# A nanobody against a DUF1488 domain-containing protein

A lone phenylalanine sits among glutamates in one loop of the target, a DUF1488 domain-containing protein from Gammaproteobacteria. Every structure and outcome described here was predicted by computer, and none was confirmed by experiment.

Target: MHLTHYKTTPTGDTVITFPRLECWNAKTKVATVAADVNKRRVLCRIPLTLLRERFGATPEEPMQAVTTHRLVIQEAARRLIETESFEEDGSVLIGAQDI

Starting nanobody: EVQLQESGGGLVQAGGSLRLSCAASGRTFNLYRMGWFRQAPGKEREFVAEIRWIIGRTYYADSVKGRFTISRDNAKNTVYLQMNSLKPEDTAVYYCAAVLIGKPDYDYWGQGTQVTVSS

Folding the sequences together gives this model.
């Protein structure tokens, strides 16, 4: 039986929306943007190091970069969700290759 | 660990319908795929349908497309298989199975429920 090698053809569309809900974790230095995937919450995480490298974020106002570049961040998160690139906790982690 | 419990099997006439249920319990946070497989006597276990837990996409074996529908209830951690237009060749033991995030294979299986379709 080919349990891991069956052909897959997606049926139905995945609905992904991004509510205006975001937060900053100063201990882990990670920003989070919320996504709703078919009414299920998915957390989209962006580390400060990436915000600084790609968007010029300051450590004092990291969420300003998230707000300014929100569309780029949302599209990176969308691609990770659509390719099912989830972390073990069900979140997506945006890396340098995704921006 | 995840435990899976199937229900809803039985005897039905050809052309009839049945709905199978599979309740998942235990450490269900990491559910990634849930699916149905079946095994008829003397045959290999074969894929029937799968649902991607987070994104909700569904996949079907060609032999059941248009007749079977897999769906889920996230609040109950339950997956369903609606089987319509049943044929005698659908007779089999149906197994619920699950894949966790980060794992390549179906590692968790229910005990199976018998579906018998008479002509």
């Amino acid at each position: 039986m080919h349990l891991t090698h069956y052909k897959t053809t997606p049926t139905g569309d995945t609905v992904i929306t991004f509510p205006r809900l975001e937060c900053w974790n100063a201990k882990t230095k990670v920003a989070t943007v919320a996504a709703d995937v078919n009414k299920r919450r998915v957390l989209c995480r962006i580390p400060l190091t990436l915000l600084r490298e790609r968007f010029g974020a300051t450590p004092e106002e990291p969420m300003q970069a998230v707000t300014t570049h929100r569309l780029v961040i949302q599209e990176a998160a969308r691609r990770l969700i659509e390719t099912e690139s989830f972390e073990e906790d069900g979140s997506v982690l945006i890396g340098a290759q995704d921006i | 660990e995840v435990q899976l419990q199937e229900s809803g099997g039985g005897l039905v006439q050809a052309g009839g319908s049945l709905r199978l249920s599979c309740a998942a319990s235990g450490r269900t946070f990491n559910l990634y795929r849930m699916g149905w497989f079946r095994q008829a006597p003397g045959k290999e276990r074969e894929f029937v349908a799968e649902i991607r837990w987070i994104i909700g996409r569904t996949y079907y074996a060609d032999s059941v497309k248009g007749r079977f529908t897999i769906s889920r209830d996230n609040a109950k951690n339950t997956v369903y298989l609606q089987m319509n237009s049943l044929k005698p060749e659908d007779t089999a033991v149906y197994y619920c199975a699950a894949v966790l995030i980060g794992k390549p294979d179906y590692d968790y299986w229910g005990q199976g429920t018998q579906v018998t379709v008479s002509s």

Numbering runs sequentially along each chain, without an antibody scheme. All mutations were in the nanobody, and each round was compared with the parent, the best design so far. The starting design had no reliable pose on the target.

## Round 1: Y32I/Y59M

Variant Y32I/Y59M had a predicted affinity similar to the parent's and was not kept. Replacing tyrosines in CDR1 and CDR2 with nonaromatic hydrophobic residues left the pose unresolved.

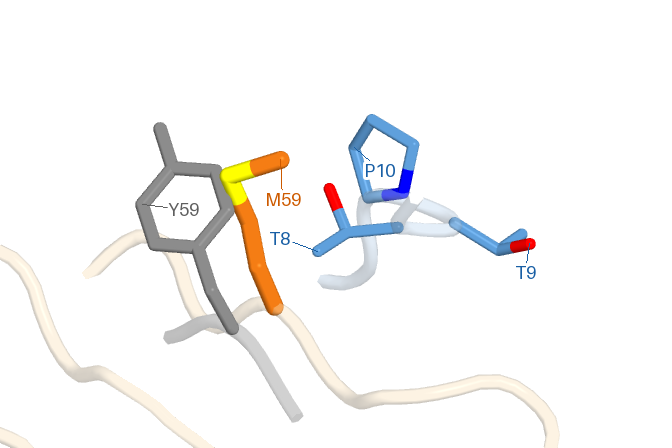
Y59M near target T8, T9 and P10, with the old side chain gray, the new one orange and target residues blue. Only one of the repeated predictions is pictured each time, with dashes for its possible hydrogen bonds; the text counts only contacts that most of the models share.

## Round 2: Y32K/E50I

The Y32K/E50I variant may well bind less tightly than the parent, according to the prediction, and was dropped. It added positive charge to CDR1 and removed an acid from CDR2, but neither design had a trustworthy pose to explain the decline.

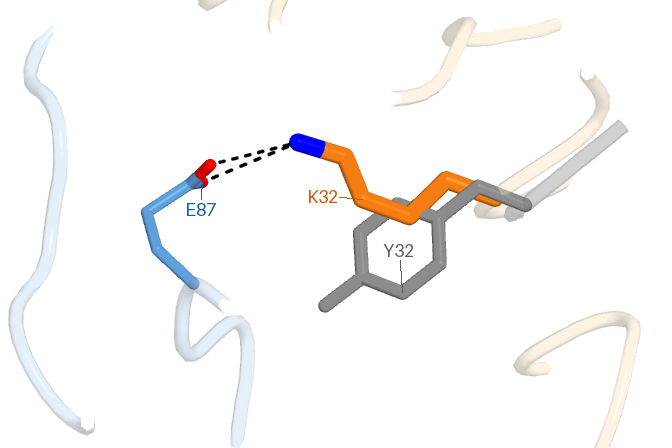
Y32K near target E87, with the old binder laid onto the new pose.

## Round 3: F29H/Y32L

With F29H/Y32L, the nanobody was predicted to grip the target far better, and it became the parent. A defined pose emerged: L32 in CDR1 packed against target E84 and F86, while the backbone of H29 hydrogen-bonded to target R40. Leucine plausibly suited the phenyl ring and the glutamate's hydrocarbon stem, though neither mutation was tested alone.

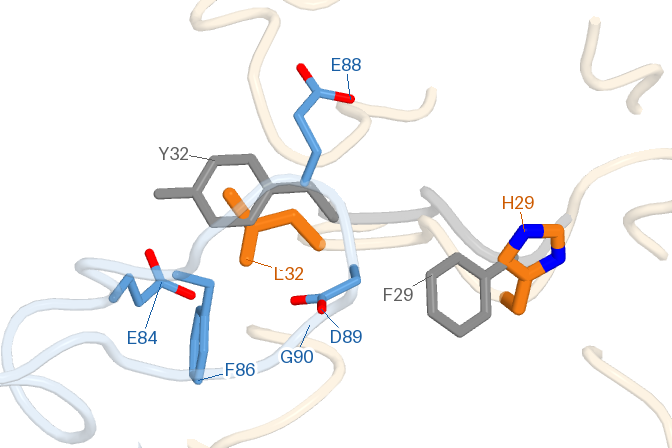
Y32L and F29H with target E84, F86 and E88.

## Round 4: L32N/I55L/I101A/K103R

Variant L32N/I55L/I101A/K103R had far lower predicted affinity and was discarded. In the parent, I55 in CDR2 lay against target T14, I81 and E84, and I101 in CDR3 against target F86 and E88; K103 had no steady partner. The pose became uncertain, perhaps because polar N32 and small A101 both withdrew hydrophobic cover from F86.

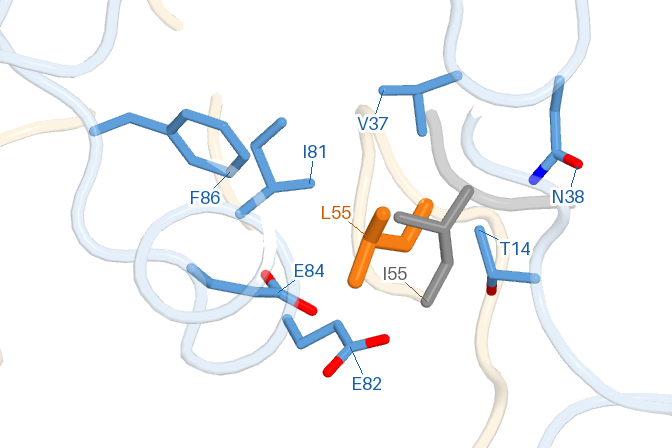
I55L amid target T14, N38, I81 and E84.

## Round 5: N30A/T58V

The N30A/T58V variant was expected to bind about as tightly as the parent, which stayed. In CDR1, alanine gave up only a glancing contact with target E88. In CDR2, valine kept the backbone-to-backbone hydrogen bond with target T11 and replaced threonine's other bonds there with packing, suggesting that the hydroxyl was dispensable.

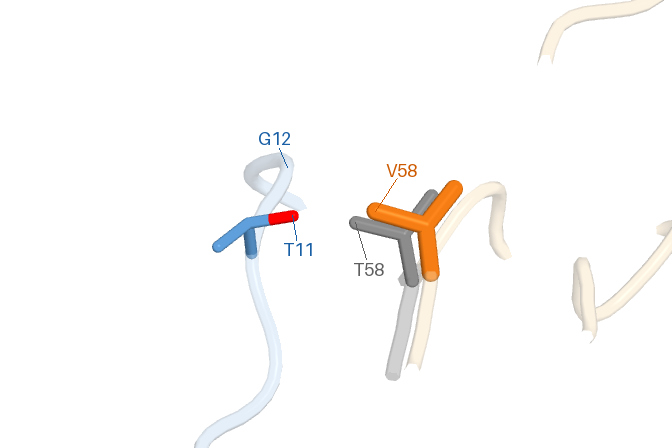
T58V beside target T11 and G12.

## Round 6: L32M/R33V/R52L/D107P

With L32M/R33V/R52L/D107P, the modelled grip was far worse, and the parent stood. R33 in CDR1 and R52 in CDR2 had both formed salt bridges with target E84. Leaving that carboxylate without its partners could explain why no clear pose remained, although L32's packing was also altered and the noncontacting D107 replaced.

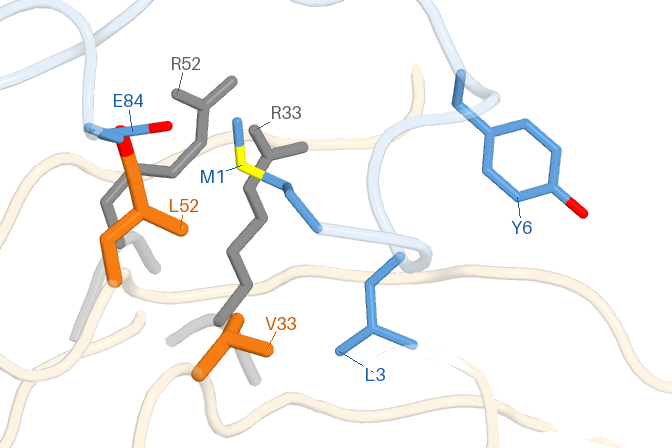
R52L and R33V with target L3, Y6 and E84.

## Round 7: I55L/Y59W

Variant I55L/Y59W had lower predicted affinity and was rejected. L55 preserved isoleucine's packing and its backbone hydrogen bonds to target T14 and N38, and also reached target E82. The larger ring at 59 packed against target Y6 instead of P10. Either change in fit could have been responsible.

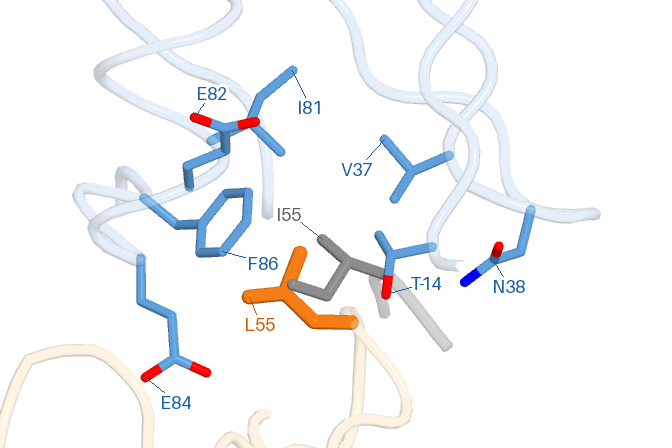
I55L with target T14, N38, I81, E82 and E84.

## Round 8: I55L/I101V

The I55L/I101V variant was predicted to bind far less tightly and was set aside. These conservative changes left no dependable pose. Since L55 had allowed one in round 7, suspicion fell on valine, a carbon smaller than isoleucine and perhaps too short to cover target F86.

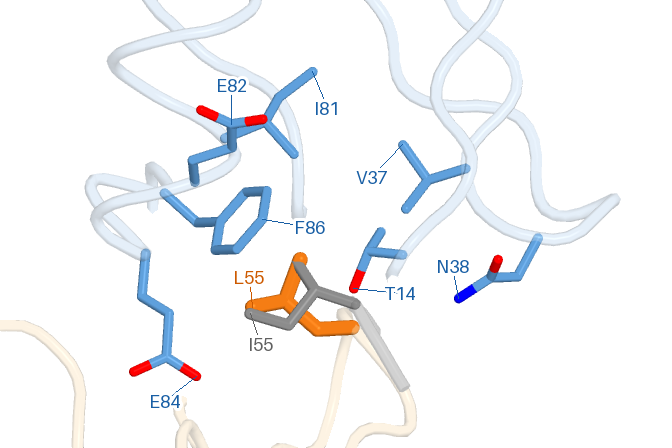
I55L near target T14, I81, E84 and F86.

## Round 9: R57K/T58S/V99N/D107E

With R57K/T58S/V99N/D107E, the predicted grip was better, and all four mutations were carried forward. In CDR2, R57 had only brushed target T11, G12, T14 and E82, whereas K57 settled against target P10, whose ring suits lysine's hydrocarbon chain. S58 retained the backbone pairing with T11. CDR3 positions 99 and 107 made no steady contact before or after, though nanobody W109 now met target M1. No single mutation could be credited.

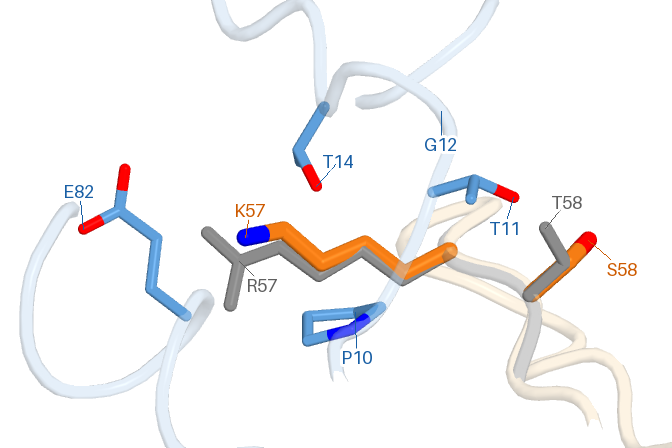
T58S and R57K with target P10, T11 and G12.

## Round 10: I55H/K57Y/I101Y/Y106R

Variant I55H/K57Y/I101Y/Y106R had far lower computed affinity and was not adopted. Rings replaced the chains that had packed against target I81, P10 and F86, while Y106 had merely grazed target M1. Crowding was a possible cause, but the pose was too uncertain to show it.

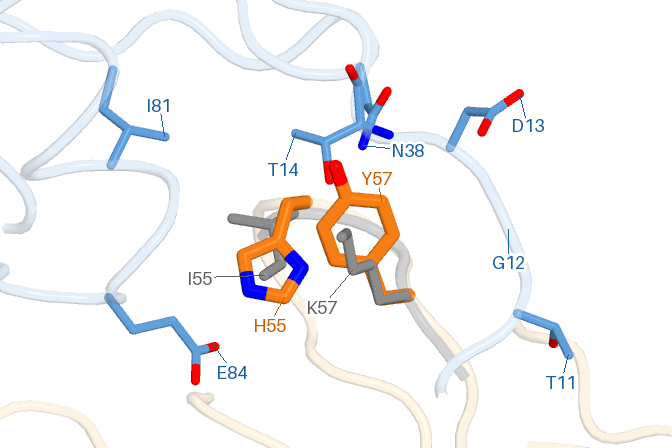
I55H and K57Y near target T11, T14 and I81, with the variant laid onto the earlier design's pose.

## Round 11: R52Y/I54P/S58H/Y59G

The R52Y/I54P/S58H/Y59G variant was expected to bind far more weakly and was dropped. No credible pose survived this rewriting of CDR2. I54 had packed against target V37, R40 and F86, with a backbone hydrogen bond to target N38, and proline may have distorted that arrangement. The variant also lacked R52's charge and the ring that had rested on target P10.

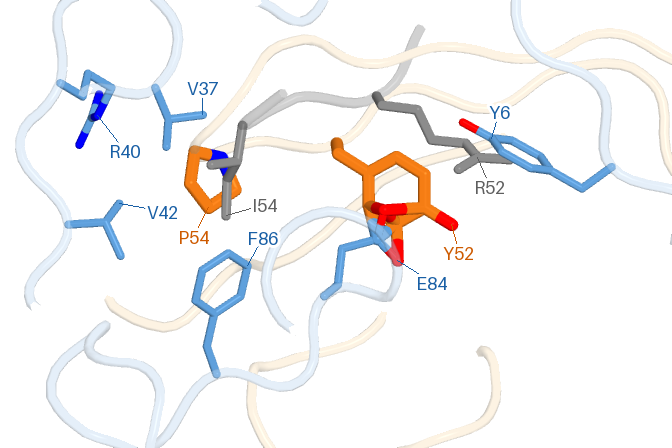
I54P and R52Y with target V37, R40, E84 and F86.

## Round 12: I55S/D105L

With I55S/D105L, the modelled grip was far worse, so the parent remained. Serine offered little to pack against target I81, and leucine could not reproduce the hydrogen bond from D105 in CDR3 to target H2. Either loss might have unsettled the pose.

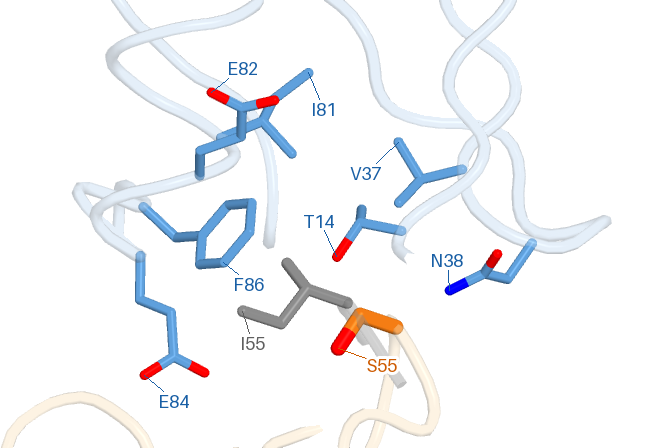
I55S near target T14, I81 and E84, with the variant laid onto the earlier design's pose.

## Round 13: L32D/Y106S

Variant L32D/Y106S had far lower predicted affinity and was discarded. It could not be placed reliably. With Y106 only skimming the target, the likelier cause was aspartate, which put negative charge where leucine had packed against target E84 and F86.

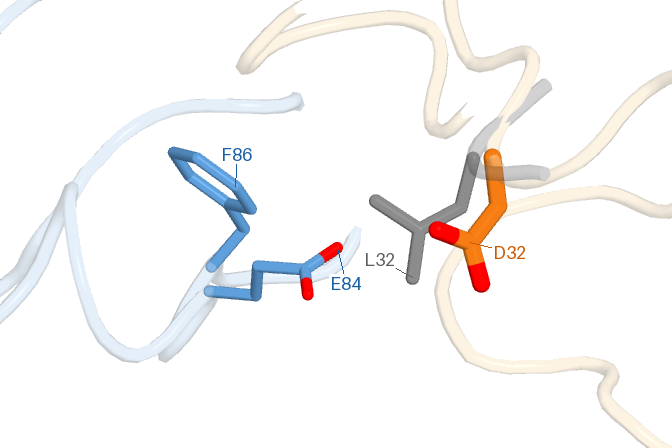
L32D beside target E84 and F86.

## Round 14: N30R/S58L

The N30R/S58L variant may well bind more tightly, by prediction, and it became the parent. Where asparagine had scarcely reached target E88, the longer, positive arginine formed a salt bridge. L58 added packing against target T11 while keeping the backbone pairing. Both gains plausibly helped, despite D105 no longer packing against target H2.

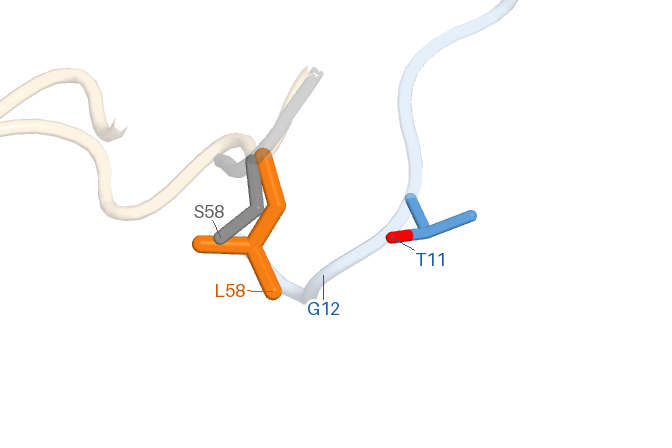
S58L beside target T11 and G12.

## Round 15: I55L/L58S

With I55L/L58S, the predicted grip was worse, and the parent was retained. Serine gave up the packing against target T11, and K57 lost a hydrogen bond to the backbone of target G12. L55 again added a contact with target E82, a reminder that extra contact need not mean a better design.

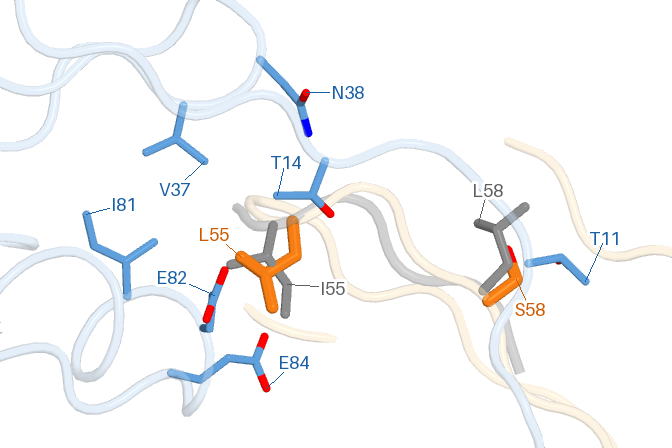
I55L and L58S with target T11, T14, I81 and E82.

## Round 16: R30G/R52L

Variant R30G/R52L had far lower predicted affinity and was rejected. This time the pose held. G30 lost the salt bridge to target E88, and L52 still packed against target E84 but could not pair with its charge. I55 also slipped off target T14 and E84, and K57's bond to target G12 vanished. New packing between nanobody F37 and target L3 apparently could not compensate.

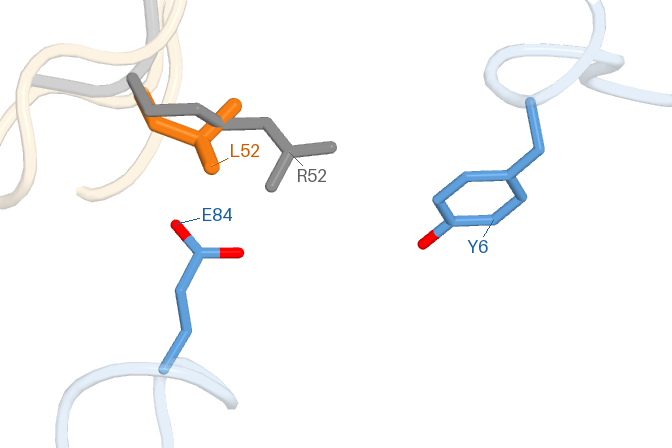
R52L with target Y6 and E84.

## Round 17: W53L/I55L

The W53L/I55L variant was expected to bind less tightly and was not kept. L53 in CDR2 lost tryptophan's faint contact with target R40, L55 behaved as in round 15, and K57 again let go of target G12. Every variant carrying I55L had fared worse, hinting that isoleucine's branching fitted better, though the mutation was never isolated.

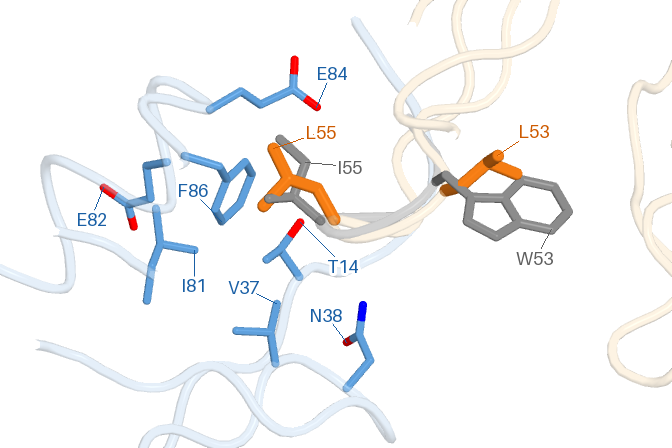
I55L surrounded by target T14, N38, I81, E82 and E84.

## Round 18: R52Y/L58Y

With R52Y/L58Y, the computed grip was far worse, and the parent stood. Tyrosine could not replace R52's salt bridge to target E84, and a ring at 58 may have crowded target T11. With no convincing pose, the two effects could not be separated.

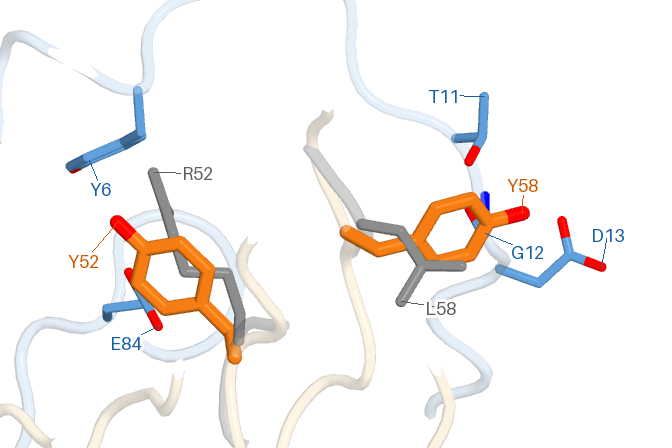
L58Y and R52Y near target T11 and E84, with the variant laid onto the earlier design's pose.

## What the target wants

The best design came from round 14 and differed from the start by F29H/N30R/Y32L/R57K/T58L/V99N/D107E. It was predicted to bind far better than the start, with moderate confidence in the interface.

Final nanobody: EVQLQESGGGLVQAGGSLRLSCAASGRTHRLLRMGWFRQAPGKEREFVAEIRWIIGKLYYADSVKGRFTISRDNAKNTVYLQMNSLKPEDTAVYYCAANLIGKPDYEYWGQGTQVTVSS

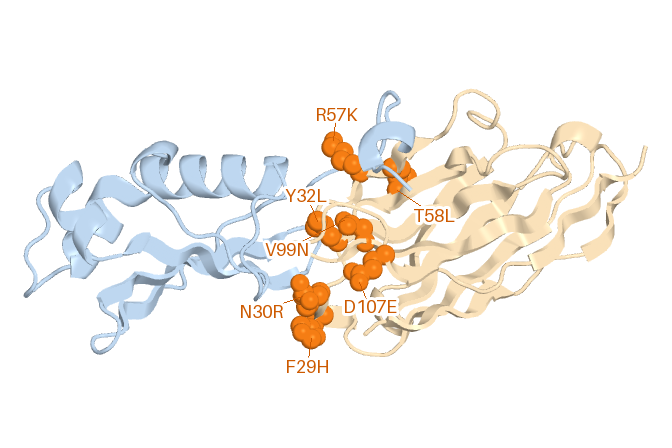
The final complex, with the target pale blue, the nanobody pale orange and side chains that differ from the start as orange spheres.

The predictions favored positive charge facing the target's acidic loop: nanobody R33 and R52 against E84, and R30 against E88. They favored aliphatic cover for target F86 from L32, I54 and I101, with I55 against target T14 and I81.

Along the target's P10–G12 stretch, they favored K57 and Y59 against the proline and a backbone pairing at position 58, where serine, threonine and valine were tolerated and leucine appeared in the best design. Nanobody F47 against target H5 and Y6, Y60 bonded to target T8, and N99 and Y106 against target L3 completed the modelled interface.

Because mutations always came in groups, the cautions are inferences. The predictions argued against removing the arginines at E84, putting small or polar residues at 32, 55 or 101, and placing rings at 55, 58 or 101. Even leucine at 55 appeared a poor substitute for isoleucine.